# A nanobody against an ACT domain-containing protein from Massilia

Target sequence: MNDSHLPLSFSVPKTATLDTLEAVLAIARRGGLQLAALELDSCASKDTIFLNLRAADPDLLDLFMARLHNVIGIADICPMQQKVSRMHVA

Starting nanobody, numbered sequentially along its chain: DVQLQASGGGSVQAGGSLRLSCVASQNISDLDLMGWYRQVPGSQRERVALIIDETTIYAGSVEGRFTISRDNAKNSIYLQMNNLKPEDSAVYYCRALLGGFYWGQGTQVTVSS

Structure prediction before any mutation:
């Protein structure tokens, strides 16, 4: 069965990590996406968040991407990032 | 429930133009996305163009030749198809998302050599 996946990463300032992640996850939830993986990589100056999102229809992933670009504080959005998840969907 | 009515198909010579229209039963500003798909017999429907607010996305094979647009006052989206090629021949379908996906009837586009 062919769910489509959107692996991506983005960076946020360390002071904005929780607020930004909440906003991004709300966009995914409202868009009907499922979360396949989530990983936070915390560095001295910034946090990098890795997400793998899943949808039955690839148009839903494009909707998410269009909405993601409107979230303030996100930098370096990078689709098709190689997955380095330590957390897997059960 | 969203009802979609596509129109504007027809026959043209290669190099010609057509404009497809899709009218929705409700305010298209309330829809999460709309788009155009096409299908050649024996193949799956393929996405041609997508519009999300002011963002447009095109299939590589039509980029530069087709333009998707929206008129909120007429509850319509359009597909302006220029420099048509025989490989553009297909049944074209309008699609919308509001809670779930909805499809319009197809409109036939035929491009002669």
């Amino acid at each position: 069965m062919n769910d489509s996946h959107l692996p991506l990463s983005f960076s946020v300032p360390k002071t904005a990590t929780l607020d930004t992640l909440e906003a991004v996850l709300a966009i995914a939830r409202r868009g009907g996406l499922q979360l396949a993986a989530l990983e936070l990589d915390s560095c001295a100056s910034k946090d990098t968040i890795f997400l793998n999102l899943r949808a039955a229809d690839p148009d839903l992933l494009d909707l998410f991407m269009a909405r993601l670009h409107n979230v303030i504080g996100i930098a370096d959005i990078c689709p098709m990032q190689q997955k380095v998840s330590r957390m897997h969907v059960a | 429930d969203v009802q979609l009515q596509a129109s504007g198909g027809g026959s043209v010579q290669a190099g010609g133009s057509l404009r497809l229209s899709c009218v929705a039963s409700q305010n298209i500003s309330d829809l999460d996305l709309m788009g155009w798909y096409r299908q050649v017999p024996g193949s799956q429907r393929e996405r041609v163009a997508l519009i999300i607010d002011e963002t447009t996305i095109y299939a590589g094979s039509v980029e530069g030749r087709f333009t998707i647009s929206r008129d909120n006052a007429k509850n319509s989206i359009y597909l302006q198809m220029n420099n048509l090629k025989p490989e553009d021949s297909a049944v074209y379908y309008c699609r919308a998302l509001l809670g779930g996906f909805y499809w319009g009837q197809g409109t036939q586009v035929t491009v002669s050599s």

All structures and binding outcomes here were predicted from modelled complexes, not measured.

## CDR1 and CDR2 at the helical face

The first step, D32→L/L50→I/I52→N/T56→L, came out ahead in the prediction and became the incumbent, the design to beat. The binder shifted on the target. In CDR1, D32 had lain against target L63 and formed a salt bridge with target R67, whereas L32 rested on target G32. In CDR2, I50 kept its predecessor's contact with target D59 and added L63. N52 still met target L63 but no longer A66, and the binder's L56 grazed L63, where threonine had made no steady contact.

Elsewhere, the binder's E54 gained a salt bridge to target R30 and its L33 reached target L60, while its F101 left target D59 and L60. The benefit may have come from the new placement as a whole and cannot be assigned to one mutation.

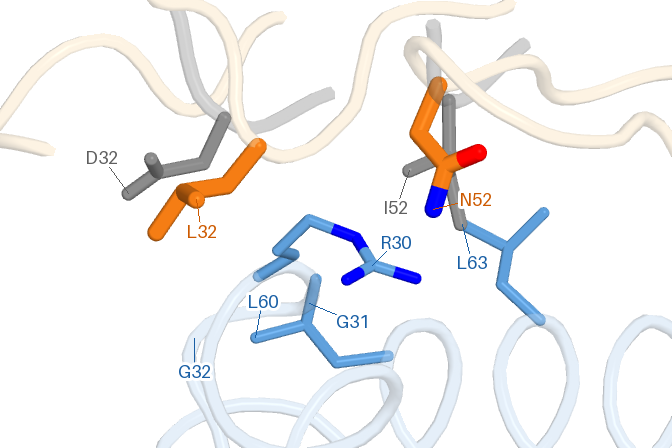
D32→L and I52→N near target R30, G32, L60 and L63, with the old binder laid onto the new pose; old side chains are gray, new ones orange and target residues blue. In every panel, a dashed line is a polar contact in that particular model; the discussion ignores those that don't recur across predictions.

L32→H/N52→V produced a large predicted loss, and the binder could no longer be placed reliably. A polar ring had replaced the leucine beside target G32, and a branched hydrocarbon had replaced the amide beside target L63. Either could have disturbed the fit.

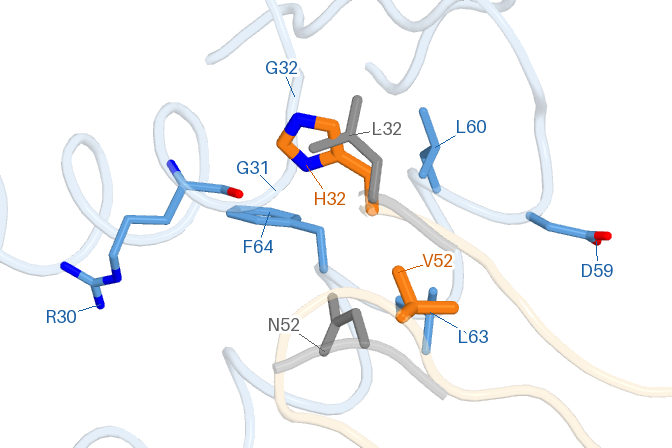
L32→H and N52→V laid onto the incumbent's pose, near target G32, L60 and L63.

With L33→I/I50→L, predicted affinity was much lower and the binding geometry became uncertain. Both binder residues had touched target D59 and L63, and L33 had also met L60. Leucine and isoleucine differ only in where they branch, so shape was a likelier cause than hydrophobicity.

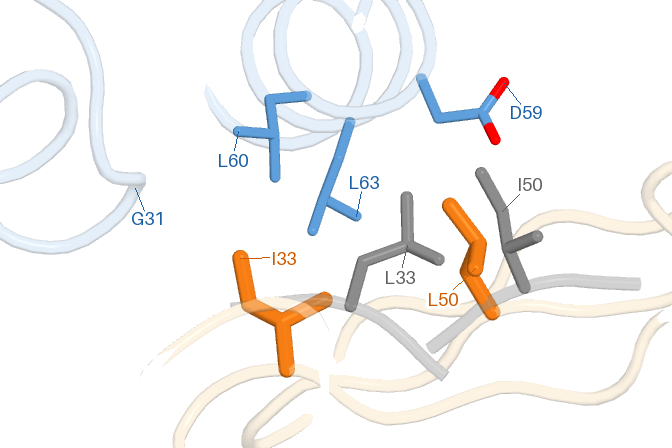
L33→I and I50→L near target D59, L60 and L63.

N52→K/T55→I/I57→V/R95→A was computed to be strongly unfavorable, leaving no dependable model of the complex. The three CDR2 residues had all met target L63, with T55 also reaching R67 and I57 reaching D62 and A66. In CDR3, R95 had formed salt bridges with target D57 and D59, which alanine cannot do. That lost charge was a plausible cause, though it was not tested alone.

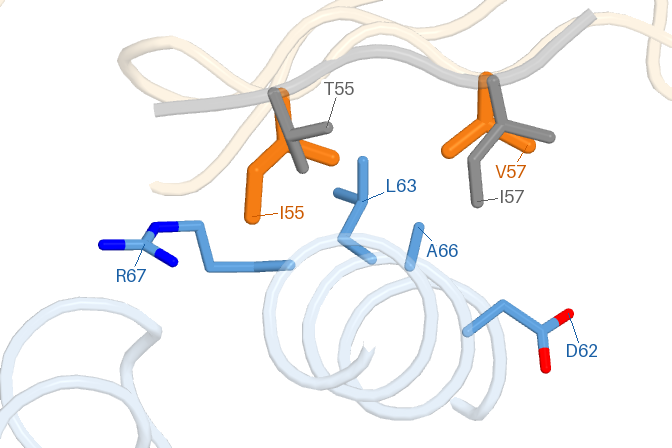
T55→I and I57→V laid onto the incumbent's pose, near target D62, L63, A66 and R67.

## The CDR3 edge and the CDR2 loop

L98→R left the prediction essentially unchanged, and the incumbent stayed. Neither side chain at this CDR3 position made steady contact with the target. The new charge probably mattered little because it had no partner within reach.

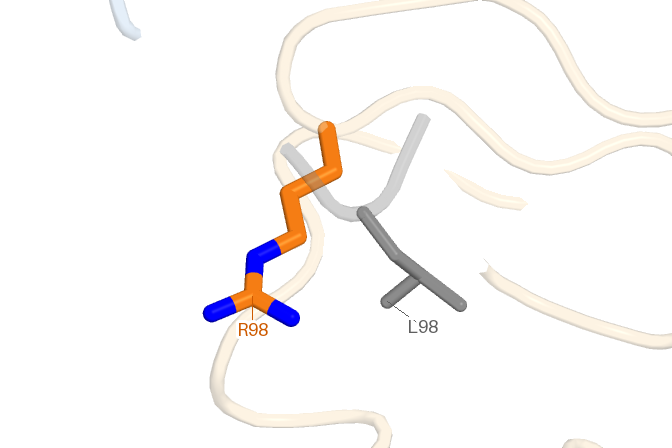
L98→R, with no target residue close enough to be drawn.

The modelled interaction got weaker with I50→L/T55→S/L56→I/L98→G. L50 retained target D59 and L63, and S55 kept target L63 and R67 while adding hydrogen bonds to their backbone. The binder's I56 brushed target A66 instead of L63, and G98 made no steady contact. However, the binder's I57 lost target A66 and its F101 lost target A56. The new hydrogen bonds may not have made up for that looser packing.

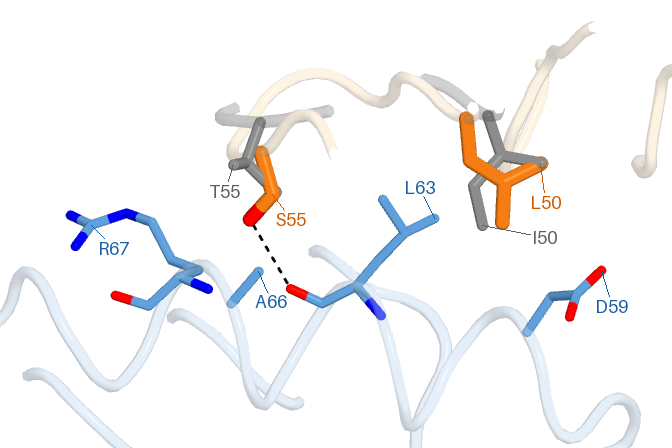
T55→S and I50→L near target D59, L63, A66 and R67.

N52→D came out behind in the prediction. Aspartate preserved the contact with target L63 and even added a salt bridge to target R67, so the contacts alone did not explain the result. One possibility is that drawing a charge out of water beside a leucine cost more than the ion pair returned.

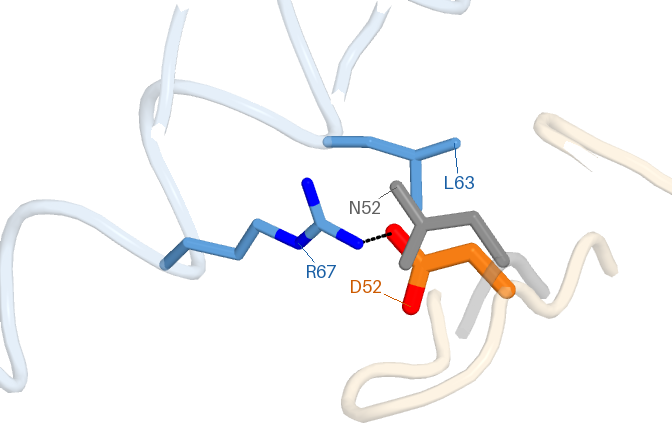
N52→D beside target L63 and R67.

For I50→N/I51→Y/E54→I/R95→G, the predicted loss was severe, and no trustworthy placement emerged. The mutations removed the side chains that had paired with the target's charges: E54 with R30 and R67, and R95 with D57 and D59. They also made position 50 polar beside target L63 and put a large ring at position 51, which had only skimmed that leucine. Any of these could have contributed.

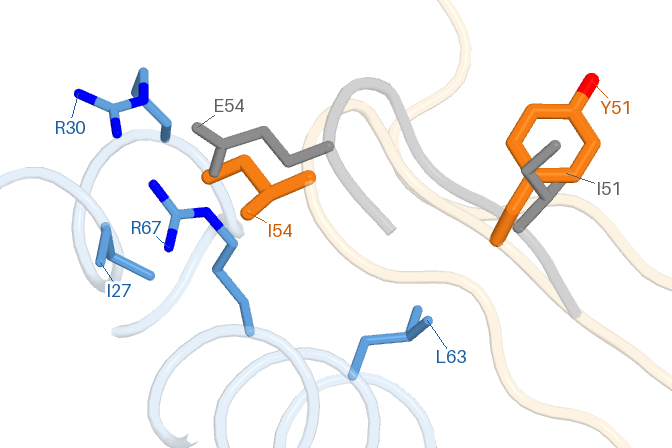
E54→I and I51→Y laid onto the incumbent's pose, near target I27, R30, L63 and R67.

I50→T/N52→G fell far behind in the prediction, with the binder's position unresolved. Both original side chains had lain against target L63, and I50 also against D59. Shortening one and removing the other probably left that leucine poorly covered, and glycine may have loosened the loop.

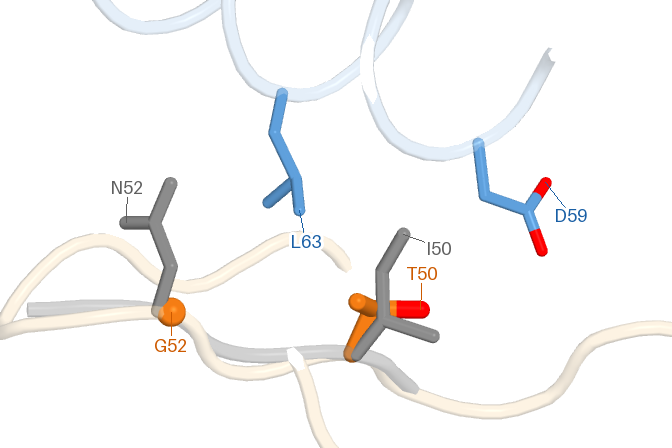
I50→T and N52→G laid onto the incumbent's pose, near target D59 and L63.

N52→I made the modelled interaction much weaker, and the complex could not be modelled with confidence. Isoleucine might have seemed a natural partner for target L63, and it had contacted both L63 and A66 in the starting design. The mutations and shift of the first step had apparently changed what this position could accommodate. In its new surroundings, a small neutral amide did better than either a charge or a branched hydrocarbon.

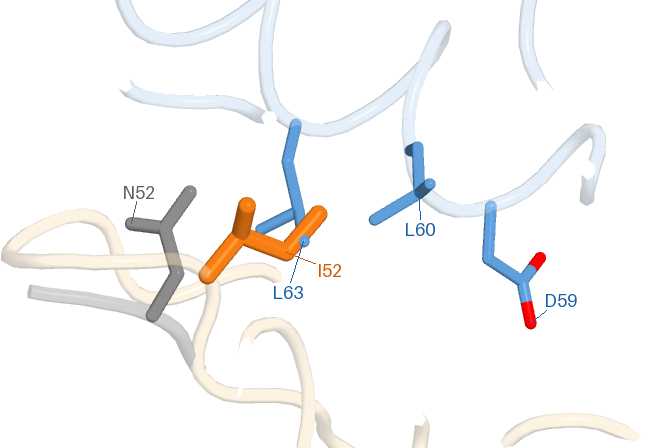
N52→I laid onto the incumbent's pose, near target D59, L60 and L63.

## CDR3 at the target's loop, and the flanking contacts

F101→V was computed to be favorable and became the new incumbent. The CDR3 phenylalanine had rested against A56 and D57 in a target loop, whereas valine only brushed D57. Meanwhile, the binder's L97 gained contact with target D57, and its L32 with target L60. Removing the ring may have let these other residues settle closer.

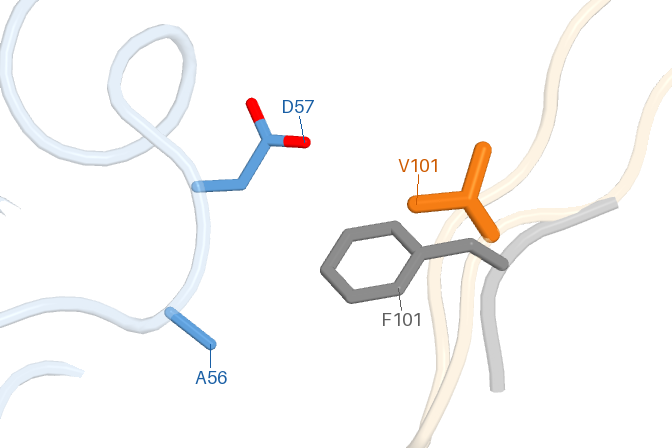
F101→V beside target A56 and D57.

I57→L made no appreciable difference to predicted affinity and was not kept. The binder's isoleucine had touched target D62, L63 and A66, while leucine touched only D62. The other two contacts therefore seemed to contribute little from this position.

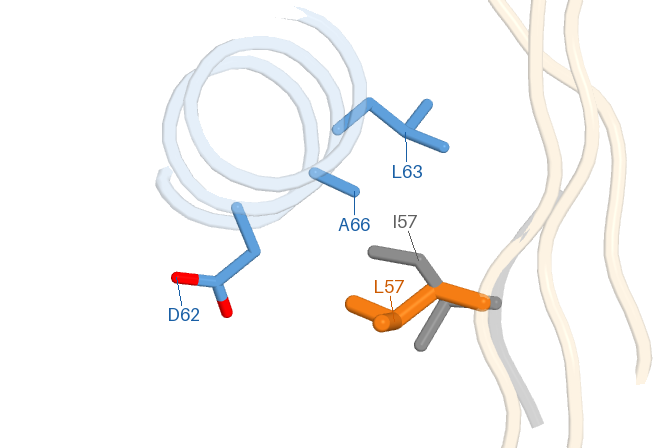
I57→L near target D62, L63 and A66.

Predicted affinity was lower after L32→I. The binder's leucine had spanned target G32 and L60, but isoleucine kept only L60. Glycine leaves the backbone exposed, and leucine, which branches farther along its side chain, was probably better shaped to reach it.

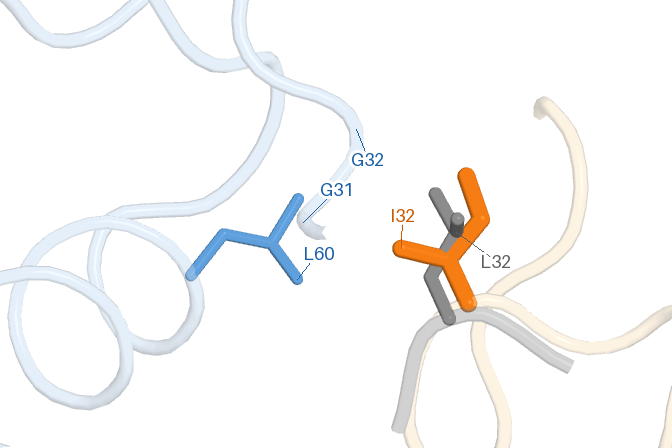
L32→I near target G31, G32 and L60.

N52→I/R95→H/L97→K/V101→Y was a large predicted loss and gave no reliable binding arrangement. Histidine was a shorter, mostly neutral substitute for the arginine that had paired with target D57 and D59. Lysine brought charge to a position touching target D57 and L60, and tyrosine returned a ring to position 101. Because N52→I had been very damaging alone, the step revealed little about the CDR3 mutations.

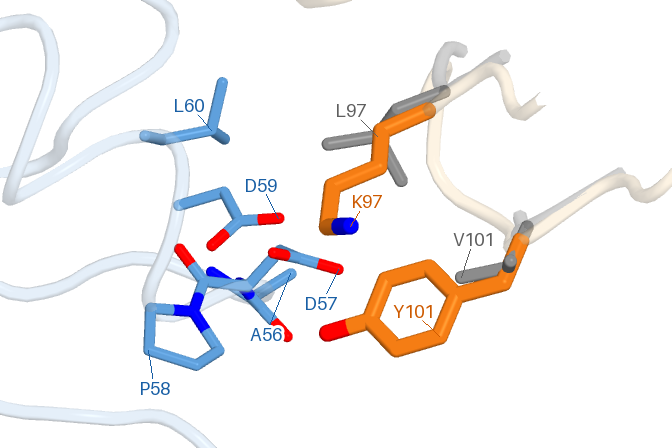
L97→K and V101→Y laid onto the incumbent's pose, near target A56, D57, D59 and L60.

## Charged patches and the surface around target L60

E54→R/T55→H came out well behind in the prediction, and the binder's placement became doubtful. E54 had formed a salt bridge with target R30, and T55 had fitted against target L63 and R67. Reversing the charge near two arginines probably introduced repulsion, although crowding by the histidine could also have mattered.

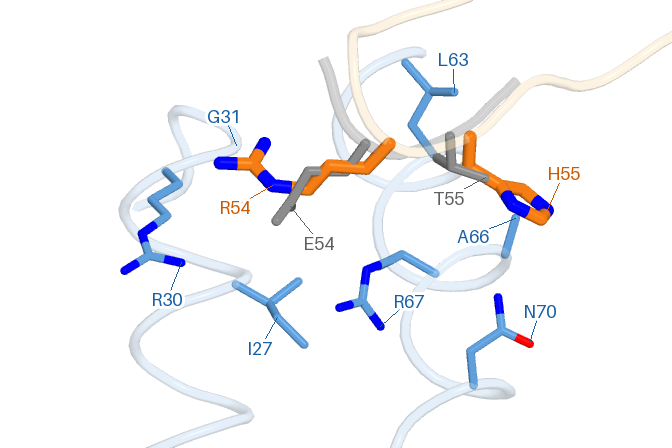
T55→H and E54→R near target R30, L63, A66 and R67.

The modelled interaction got far weaker with I57→P/R95→Y, and no convincing complex was found. Proline replaced a side chain lying along target D62, L63 and A66 and may have distorted the CDR2 backbone. Tyrosine could not reproduce the salt bridges of R95 to target D57 and D59. Every replacement of R95 had accompanied a large predicted loss, though always alongside other mutations.

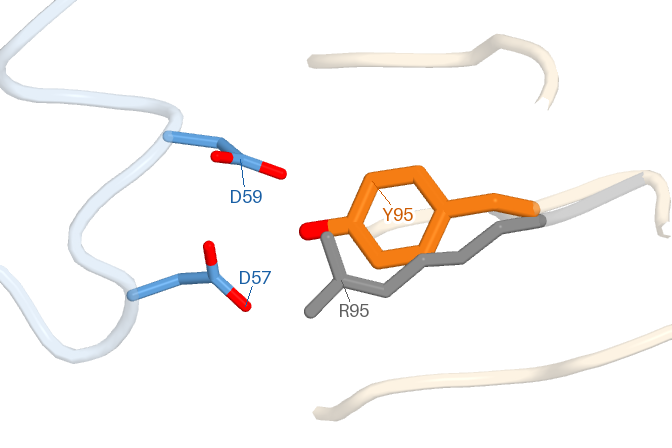
R95→Y laid onto the incumbent's pose, near target D57 and D59.

L33→S/L97→F gave a predicted gain and took over as the incumbent. L33 had lain against target D59, L60 and L63, whereas serine only lightly touched D57, L60 and L63. F97 kept the leucine's contacts with target D57 and L60 and extended to A56. The smaller CDR1 residue may have made room for the CDR3 ring, but neither mutation was tested separately. The result also showed that position 33 did not have to be hydrophobic.

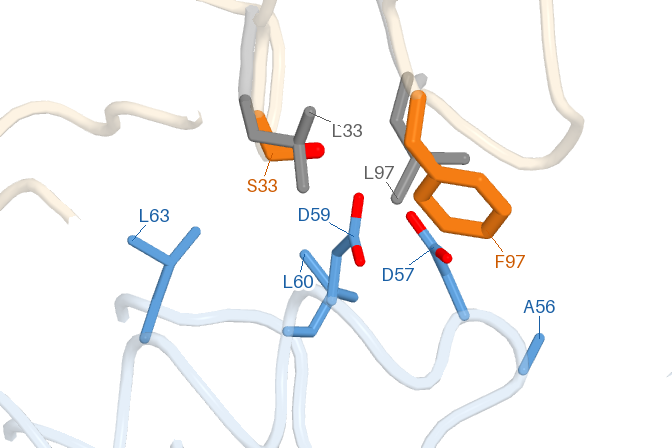
L97→F and L33→S near target A56, D57, D59, L60 and L63.

I50→L/N52→I/L56→I/G99→S was computed to be highly unfavorable, with no well-defined placement of the binder. The three CDR2 mutations reshaped the surface facing target L63, while G99 in CDR3 had made no steady contact. N52→I was the leading suspect, given its earlier effect alone.

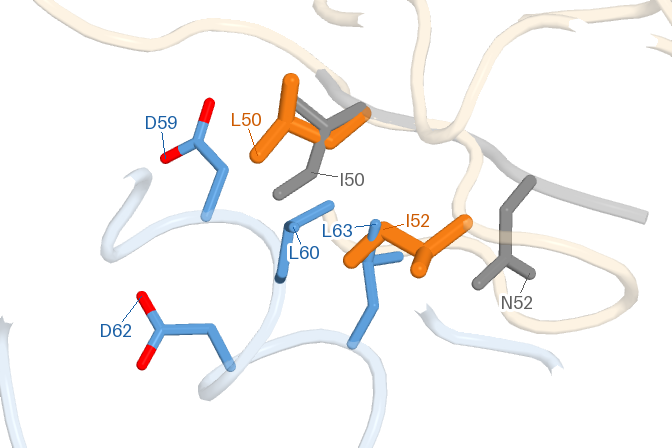
I50→L and N52→I laid onto the incumbent's pose, near target D59, L60, D62 and L63.

## The assembled interface

The best design carried D32→L/L33→S/L50→I/I52→N/T56→L/L97→F/F101→V. It came out far ahead of the starting nanobody in the prediction, although its modelled interface was only moderately certain.

Final sequence: DVQLQASGGGSVQAGGSLRLSCVASQNISDLLSMGWYRQVPGSQRERVAIINDETLIYAGSVEGRFTISRDNAKNSIYLQMNNLKPEDSAVYYCRAFLGGVYWGQGTQVTVSS

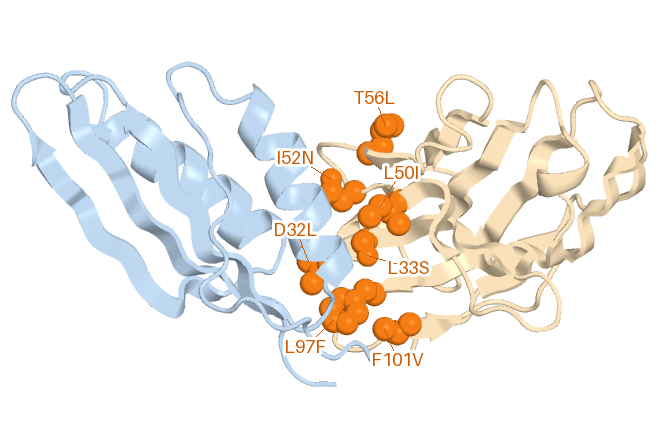
The final complex, with the target pale blue, the binder pale orange and side chains that differ from the start as orange spheres.

## What the target wants from a binder

The predictions favored close cover of the target's two leucines, L60 and L63. Around L63, the binder used I50, N52, T55 and I57. Asparagine was the preferred residue at position 52 in this arrangement, while position 57 accepted leucine as well as isoleucine. Around L60, the predictions favored leucine at binder position 32, which also reached target G32, and phenylalanine at 97 together with serine at 33. At position 101, the smaller valine was preferred to phenylalanine.

The favored designs also matched the target's charges on both sides of this patch. The binder's R95 paired with target D57 and D59, and its E54 with target R30 and R67. In the framework, R47 paired with target D59 and D62, and Y37 hydrogen-bonded to D59; both persisted from the start but were never mutated.

The predictions argued most directly against isoleucine or aspartate at binder position 52 and isoleucine at 32. Less directly, they argued against giving up the charges at 54 and 95 or shrinking positions 50 and 52 together. An extra salt bridge or hydrogen bond was no guarantee of a predicted gain, and side chains appeared to succeed by fitting both the target and their neighbours in the binder.